# Side-chain chemistry of a minibinder against a T5 Orf172 domain protein

A protein surface that mixes positive charge with aromatic rings poses an awkward chemical problem. Its arginines and lysines are well solvated, so a binder that covers them must compensate for the water it displaces, while also matching the shape of the rings nearby. The target here, a bacteriophage T5 Orf172 DNA-binding domain-containing protein, presents such a surface to a helical minibinder of 63 residues.

Target sequence: MSKEQALPGPCTLCGGTVGARGDDSWRCASCGWRYGDVPDADLPLPRIDIVYYIRFDRRVKIGTSRRPRQRLASIRHDELLAFERGGRPVEQQRHREFASVREGGEWFTLTDDLRTHVDALRREGEPWLLYGRWLSNALRGLDAS

Starting binder sequence: MEGMTAEELLALMKYLLNEIGYYYRQKAKAIAAGDEDEAFEADNIANNLFYKYWEAKRLYKAQ

Co-folded model of the target and the binder:
């Protein structure tokens, strides 16, 4: 387990400020991106679909986006609870799973069952940490896909 | 919505629920047509209607 330290500067991919020192390079602790590497401007960014969980009062919206920073900036919410990898099919599965506590549309009552689900997702990491890791992994794997 | 009577708040709540339903049907149509921007716009409008609905409901319950 690498010791976490301050990066020499903000991560070039996600803006995080904490990193882990490897052999002769730094990696962002938030997303795993190698410090100093610059994404190839001639290649398109990989598509990362996520299901987001945001809270407003005692309610949770379960929605999906491939551009979560832009999407969540447009939605009023008190707190970002979790991200889950996946798109519309995963979103629809969660809507069915929690249908019994749906208050309408894509909004659900924040029950113990839903909180347990969110907590499980958060055990894998903070939402923006996970998103950065998924993006970083996809960028490093573009040639191998 | 400050100063509304209980009867006025109930009428507003019913109106807002009808509008929310309409925009979710528009979202479903946009998704079927592959129009992501239109789907998100309908979703945004529905969210704003929900915020108003919950405030009206809170005020109604506070009667």
């Amino acid at each position: 387990m690498s010791k976490e330290q301050a990066l020499p500067g903000p991560c070039t991919l996600c803006g995080g400020t904490v990193g882990a020192r490897g052999d002769d390079s730094w990696r962002c602790a938030s997303c795993g991106w190698r410090y100093g590497d610059v994404p190839d401007a001639d290649l398109p960014l990989p598509r990362i679909d996520i299901v987001y969980y945001i809270r407003f009062d005692r309610r949770v919206k379960i929605g999906t986006s491939r551009r979560p920073r832009q999407r969540l900036a447009s939605i009023r919410h008190d707190e970002l609870l979790a991200f889950e990898r996946g798109g519309r099919p995963v979103e629809q599965q969660r809507h069915r799973e929690f249908a019994s506590v749906r208050e309408g549309g894509e909004w659900f009552t924040l029950t113990d069952d839903l909180r347990t689900h969110v907590d499980a997702l958060r055990r894998e990491g903070e939402p923006w940490l996970l998103y950065g890791r998924w993006l970083s992994n996809a960028l490093r794997g573009l040639d191998a896909s | 919505m400050e100063g509304m009577t209980a009867e006025e708040l109930l009428a507003l709540m019913k109106y807002l629920l009808n509008e929310i339903g309409y925009y979710y049907r528009q979202k479903a149509k946009a998704i079927a047509a592959g129009d992501e921007d239109e789907a998100f716009e309908a979703d945004n409008i529905a969210n704003n209607l929900f915020y108003k609905y919950w405030e009206a409901k809170r005020l109604y319950k506070a009667q």

All structures and binding effects described here are computational predictions, not measurements. Every mutation is in the binder, and each design is built on and compared with the current lead, the best design up to that point. The binder meets the target mainly through its second helix, which carries the contacts from position 36 onward.

## Y to M at position 51

Relative to the starting design, Y to M at position 51 weakens the predicted association, and the mutation is dropped. The binder's Y51 rests against the target's F56, R76 and W107 and hydrogen bonds to the R76 backbone. With methionine, the complex cannot be modelled reliably. Methionine is hydrophobic but has neither a ring nor a hydroxyl, which suggests that nonpolar bulk alone is insufficient here.

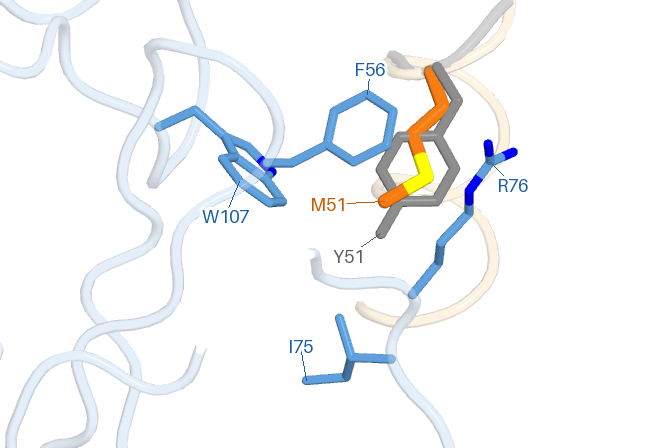
Y to M at position 51 beside target F56, R76 and W107, with the old side chain gray, the new one orange and target residues blue, as in all the close-ups. In every panel, a dashed line is a polar contact in that particular model; the text follows the consensus of the predictions, so the two can differ.

## F to S at position 50 and Y to D at position 51

For F to S at position 50 with Y to D at position 51, the predicted verdict is a large loss. The binder's F50 covers the target's G104, G105 and W107, where the glycines leave backbone exposed to a flat ring. Small polar residues probably cannot replace this cover or that of Y51, although no dependable binding mode emerges and the mutations' effects cannot be separated.

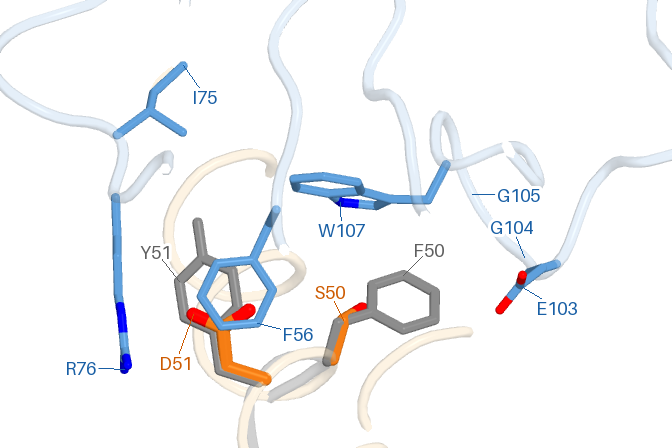
F to S at position 50 and Y to D at position 51, overlaid on the earlier pose near target F56, R76, G104, G105 and W107.

## N to W at position 47 and Y to Q at position 51

With N to W at position 47 and Y to Q at position 51, the binder's hold is expected to loosen greatly. Its N47 hydrogen bonds to the target's K61 and W107, and the variant's placement is uncertain. Tryptophan may crowd a space suited to a small amide, but the loss of the ring at 51 could also account for the result.

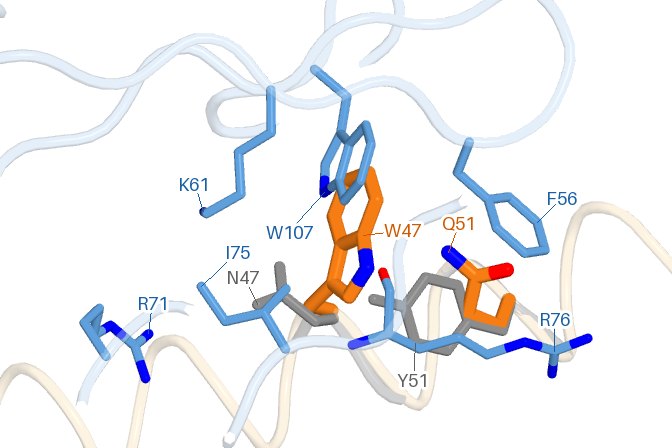
N to W at position 47 and Y to Q at position 51, overlaid on the earlier pose near target F56, K61, R76 and W107.

## E to D at position 36 and N to Y at position 47

E to D at position 36 with N to Y at position 47 amounts to a severe downgrade in predicted binding, without a trustworthy model of the complex. The binder's E36 forms a salt bridge with the target's R66, and aspartate keeps the charge but shortens its reach. Tyrosine may be too bulky for the hydrogen-bonding site of N47, though either mutation could be responsible. The starting design remains the current lead.

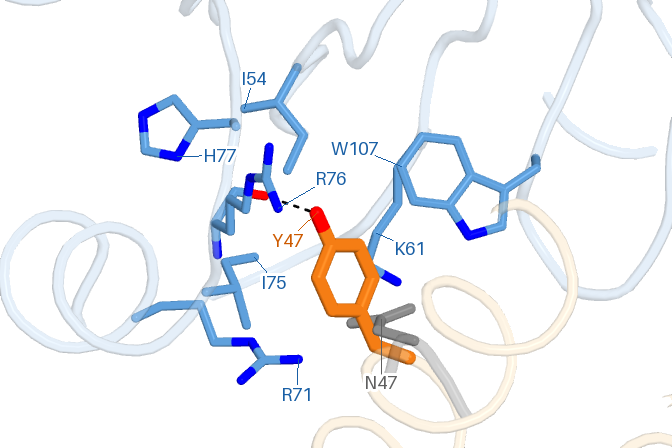
N to Y at position 47, with target K61, R71 and W107.

## F to N at position 40 and N to Q at position 44

The next pair, F to N at position 40 and N to Q at position 44, greatly helps predicted binding, and this design becomes the current lead. The binder's N40 lies against the target's R71, as F40 did. Its Q44 gives up the hydrogen bond from N44 to R71 and reaches the backbone of the target's S74 instead. A compact amide may suit the charged surroundings of R71 better than a phenyl ring, but neither mutation can be credited alone.

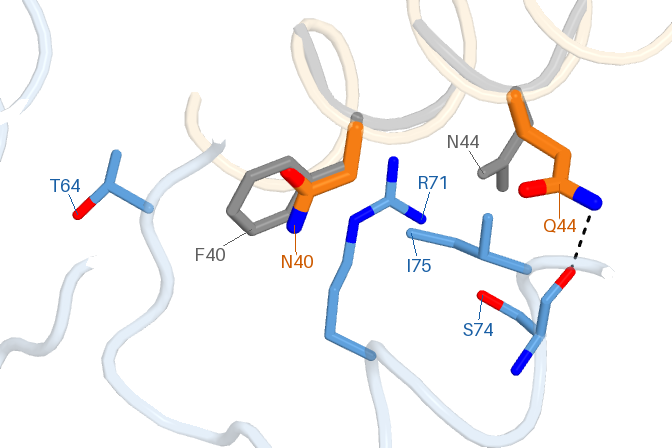
F to N at position 40 and N to Q at position 44, with target R71 and S74.

## A to S at position 42 and Q to N at position 44

When A to S at position 42 is combined with Q to N at position 44, the design comes out ahead in predicted binding and becomes the current lead. The restored N44 trades the target's S74 backbone for a hydrogen bond to its R71, and the binder's N40 now hydrogen bonds to R71 too. Position 42 makes no lasting target contact as either residue. Better pairing around the arginine is a plausible explanation, although serine may act indirectly. Evidently Q44 is not needed to improve on the start.

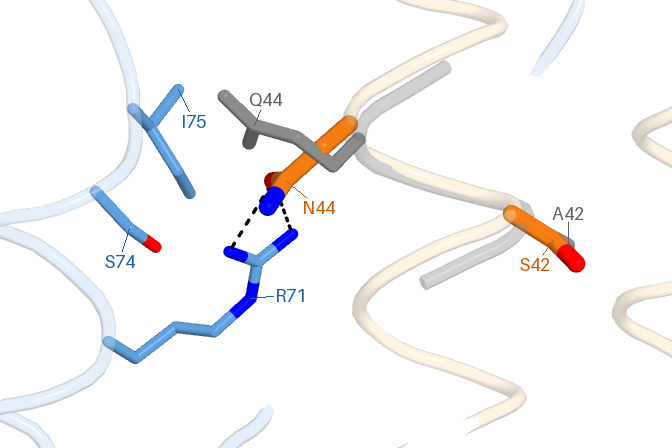
A to S at position 42 and Q to N at position 44, with target R71 and S74.

## N to Q at position 40 and D to Y at position 43

Relative to the current lead, N to Q at position 40 with D to Y at position 43 sharply weakens the predicted association, leaving the binding mode unresolved. The binder's D43 forms salt bridges with the target's K61 and R71, despite lying near its negatively charged E106. Tyrosine removes that charge and adds bulk, while the longer glutamine may misplace the amide that N40 offers to R71.

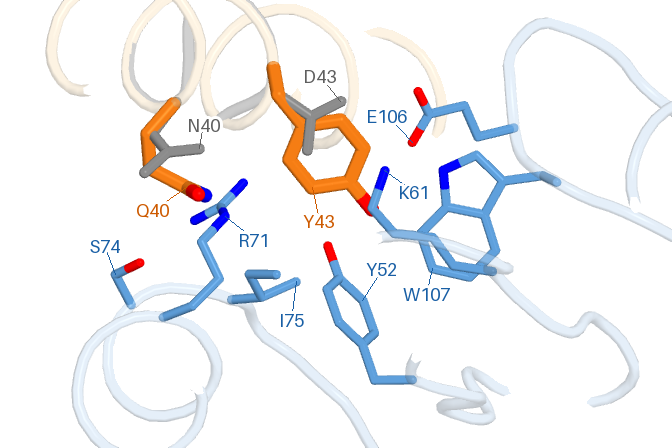
N to Q at position 40 and D to Y at position 43, overlaid on the earlier pose near target K61, R71 and E106.

## Y to R at position 24 and D to Y at position 43

The computed verdict on Y to R at position 24 with D to Y at position 43 is a heavy loss. In the binder's first helix, Y24 sits on the target's G105 and hydrogen bonds to its E106 backbone. No reliable structure shows what replaces these contacts. Arginine brings positive charge toward an already basic site, but the recurrence of Y43 makes the missing carboxylate an equally reasonable suspect.

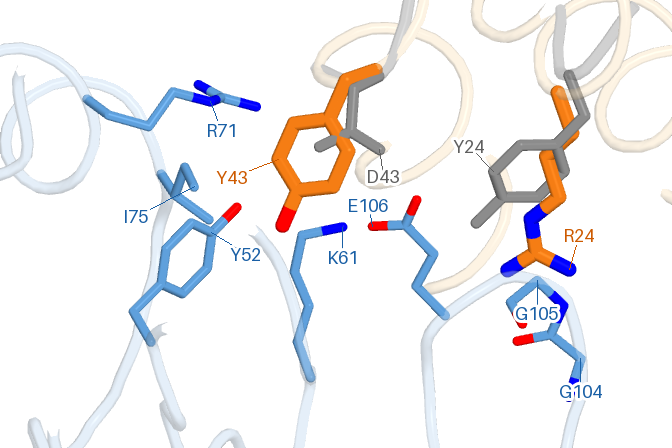
Y to R at position 24 and D to Y at position 43, overlaid on the earlier pose near target K61, R71, G105 and E106.

## Y to T at position 51 and W to E at position 54

Given Y to T at position 51 and W to E at position 54, the modelled hold loosens drastically. The binder's W54 lies against the target's F56, R59 and W107, sharing the aromatic partners of Y51. Glutamate could in principle pair with R59, but the variant finds no convincing placement. Removing both rings probably costs more than such a pairing could return.

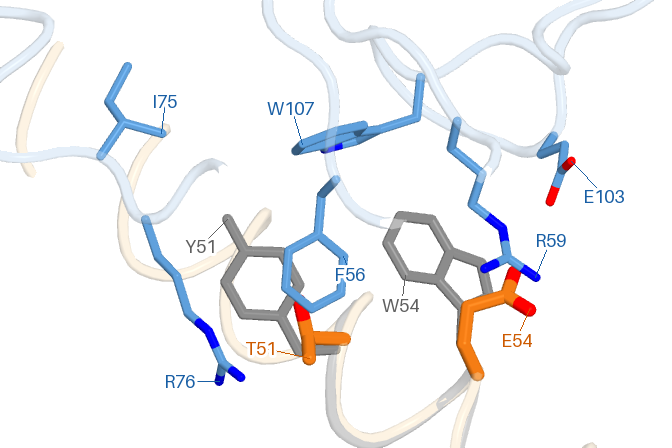
Y to T at position 51 and W to E at position 54, overlaid on the earlier pose near target F56, R59, R76 and W107.

## F to H at position 50 and W to F at position 54

F to H at position 50 with W to F at position 54 represents a major downgrade in predicted binding. The binder's H50 keeps the target's G104 and W107 but loses G105, and its F54 keeps R59 and W107 but loses F56. Farther away, the binder's E36 stops packing against the target's R66. Both replacements are aromatic but smaller, suggesting that ring coverage matters as well as aromaticity.

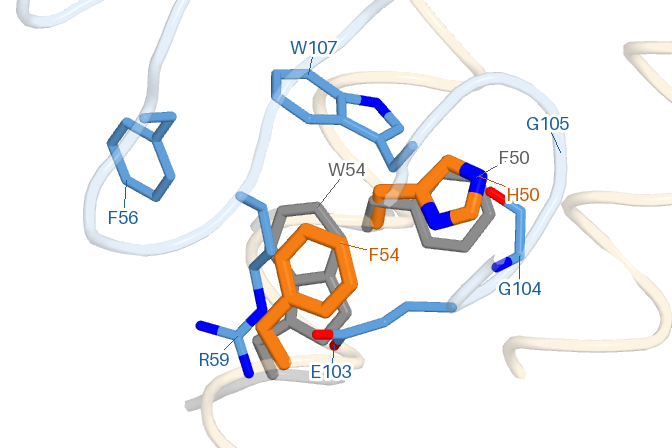
F to H at position 50 and W to F at position 54, with target F56, R59, G104, G105 and W107.

## N to Y at position 40 and D to S at position 43

Turning to N to Y at position 40 with D to S at position 43, predicted binding suffers badly, and the arrangement of the complex is uncertain. Serine cannot reproduce the salt bridges to the target's K61 and R71, and tyrosine returns a large ring to position 40. Since the starting design accommodates phenylalanine there, the lost charge seems the likelier cause, though it is not isolated.

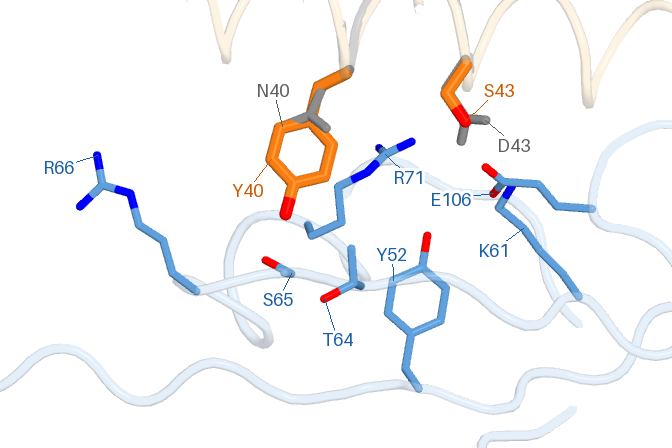
N to Y at position 40 and D to S at position 43, overlaid on the earlier pose near target K61, R71 and E106.

## E to L at position 36 and F to L at position 50

A design with E to L at position 36 and F to L at position 50 is expected to fall behind the current lead. The binder's L36 only grazes the target's R66, where E36 pairs with R66 and R67. Its L50 retains G104 but loses G105 and W107. The binder's N47 also loses its hydrogen bond to the target's K61, while W54 leaves F56 for packing and a backbone hydrogen bond with the target's E103. These new contacts apparently do not offset the losses.

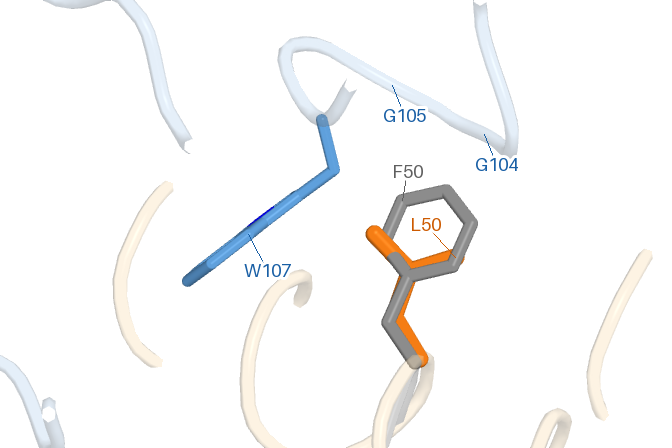
F to L at position 50, with target G104, G105 and W107.

## N to V at position 44 and W to L at position 54

Compared with the current lead, N to V at position 44 with W to L at position 54 weakens the predicted association severely and yields no credible binding mode. Valine's side chain cannot hydrogen bond to the target's R71, and leucine offers less surface than tryptophan to its F56, R59 and W107. Either deficit may contribute, and the current lead stands.

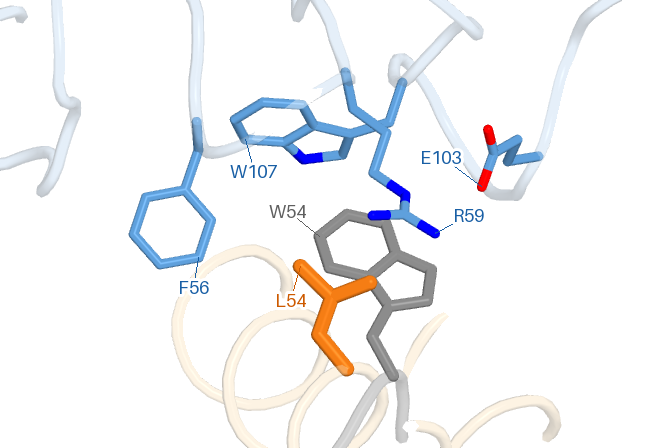
W to L at position 54, with target F56, R59 and W107.

## K to E at position 57

For K to E at position 57, the predicted verdict is a gain, and this design becomes the current lead. The binder's K57 has no persistent target contact, whereas E57 forms a salt bridge with the target's R59. Because the mutation stands alone, the gain belongs to it. Reversing the charge probably supplies R59 with a partner while leaving W54 packed against it.

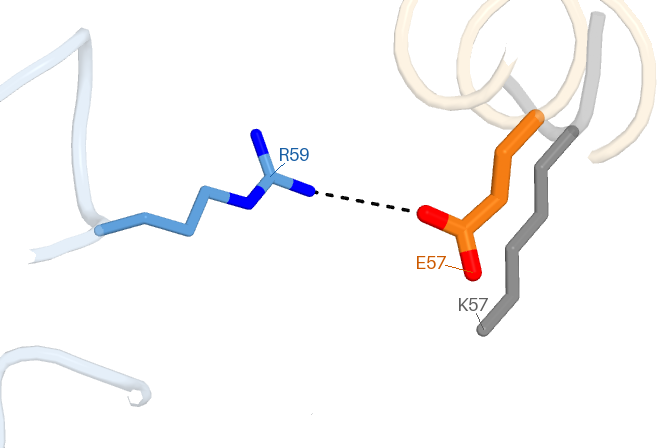
K to E at position 57, with target R59.

## I to V at position 31

With I to V at position 31, the binder's hold is expected to stay about the same, so the mutation is not carried forward. Both residues rest against the target's R88 from the first helix, suggesting that isoleucine's extra carbon contributes little.

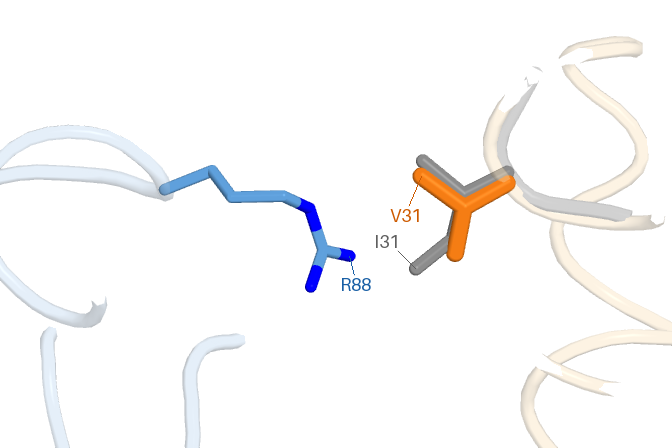
I to V at position 31, with target R88.

## N to D at position 44

N to D at position 44 is roughly neutral for predicted binding, and the current lead keeps N44. The hydrogen bond to the target's R71 becomes a salt bridge, so the contacts alone do not explain the lack of gain. Possibly the binder's D43 already satisfies that arginine's charge, and a neighboring carboxylate adds repulsion and a desolvation cost.

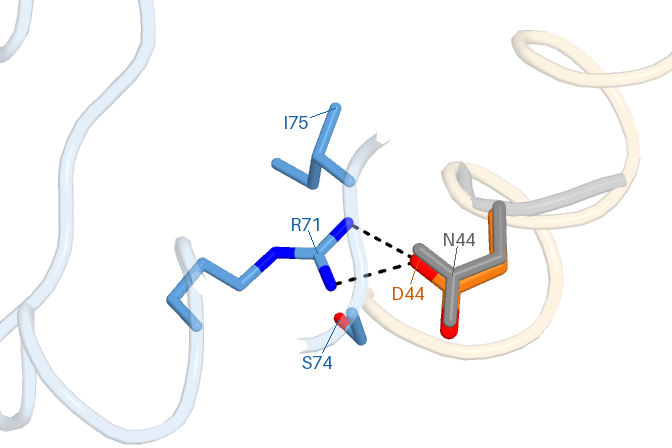
N to D at position 44, with target R71 and S74.

## The final design

The best design overall carries F to N at position 40, A to S at position 42 and K to E at position 57. Its interface is modelled with confidence, and its predicted binding is far better than that of the start.

Final binder sequence: MEGMTAEELLALMKYLLNEIGYYYRQKAKAIAAGDEDEANESDNIANNLFYKYWEAERLYKAQ

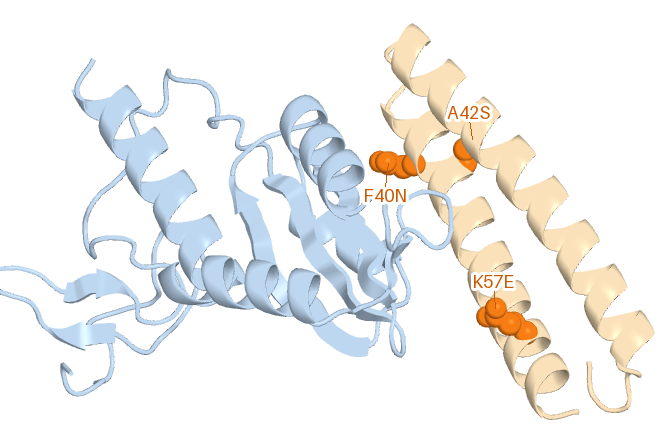
The final complex, with the target pale blue, the binder pale orange and the side chains that differ from the start as orange spheres.

## What the target asks of a binder

The predictions favor large aromatic side chains at binder positions 50, 51 and 54, covering the target's F56, W107 and glycine loop. Every design that replaces F50, Y51 or W54 fares worse, although only Y51 is changed alone. Beside this cluster, they favor a compact amide at 47 for the target's K61 and W107, and small hydrogen-bonding residues at 40 and 44 around its R71.

The favored acidic residues each have a basic partner on the target: D43 with K61 and R71, E36 with R66 and R67, and E57 with R59, the last being the best isolated gain. In the binder's first helix, Y24 is retained against the target's glycine loop, and position 31 accepts isoleucine or valine. Allowing that most mutations come in pairs, the predictions advise against shrinking the aromatic residues, placing bulky rings at 43 or 47, or removing paired carboxylates. Extra negative charge appears useful where it meets an unpaired arginine, and offers little beside one that already has a partner.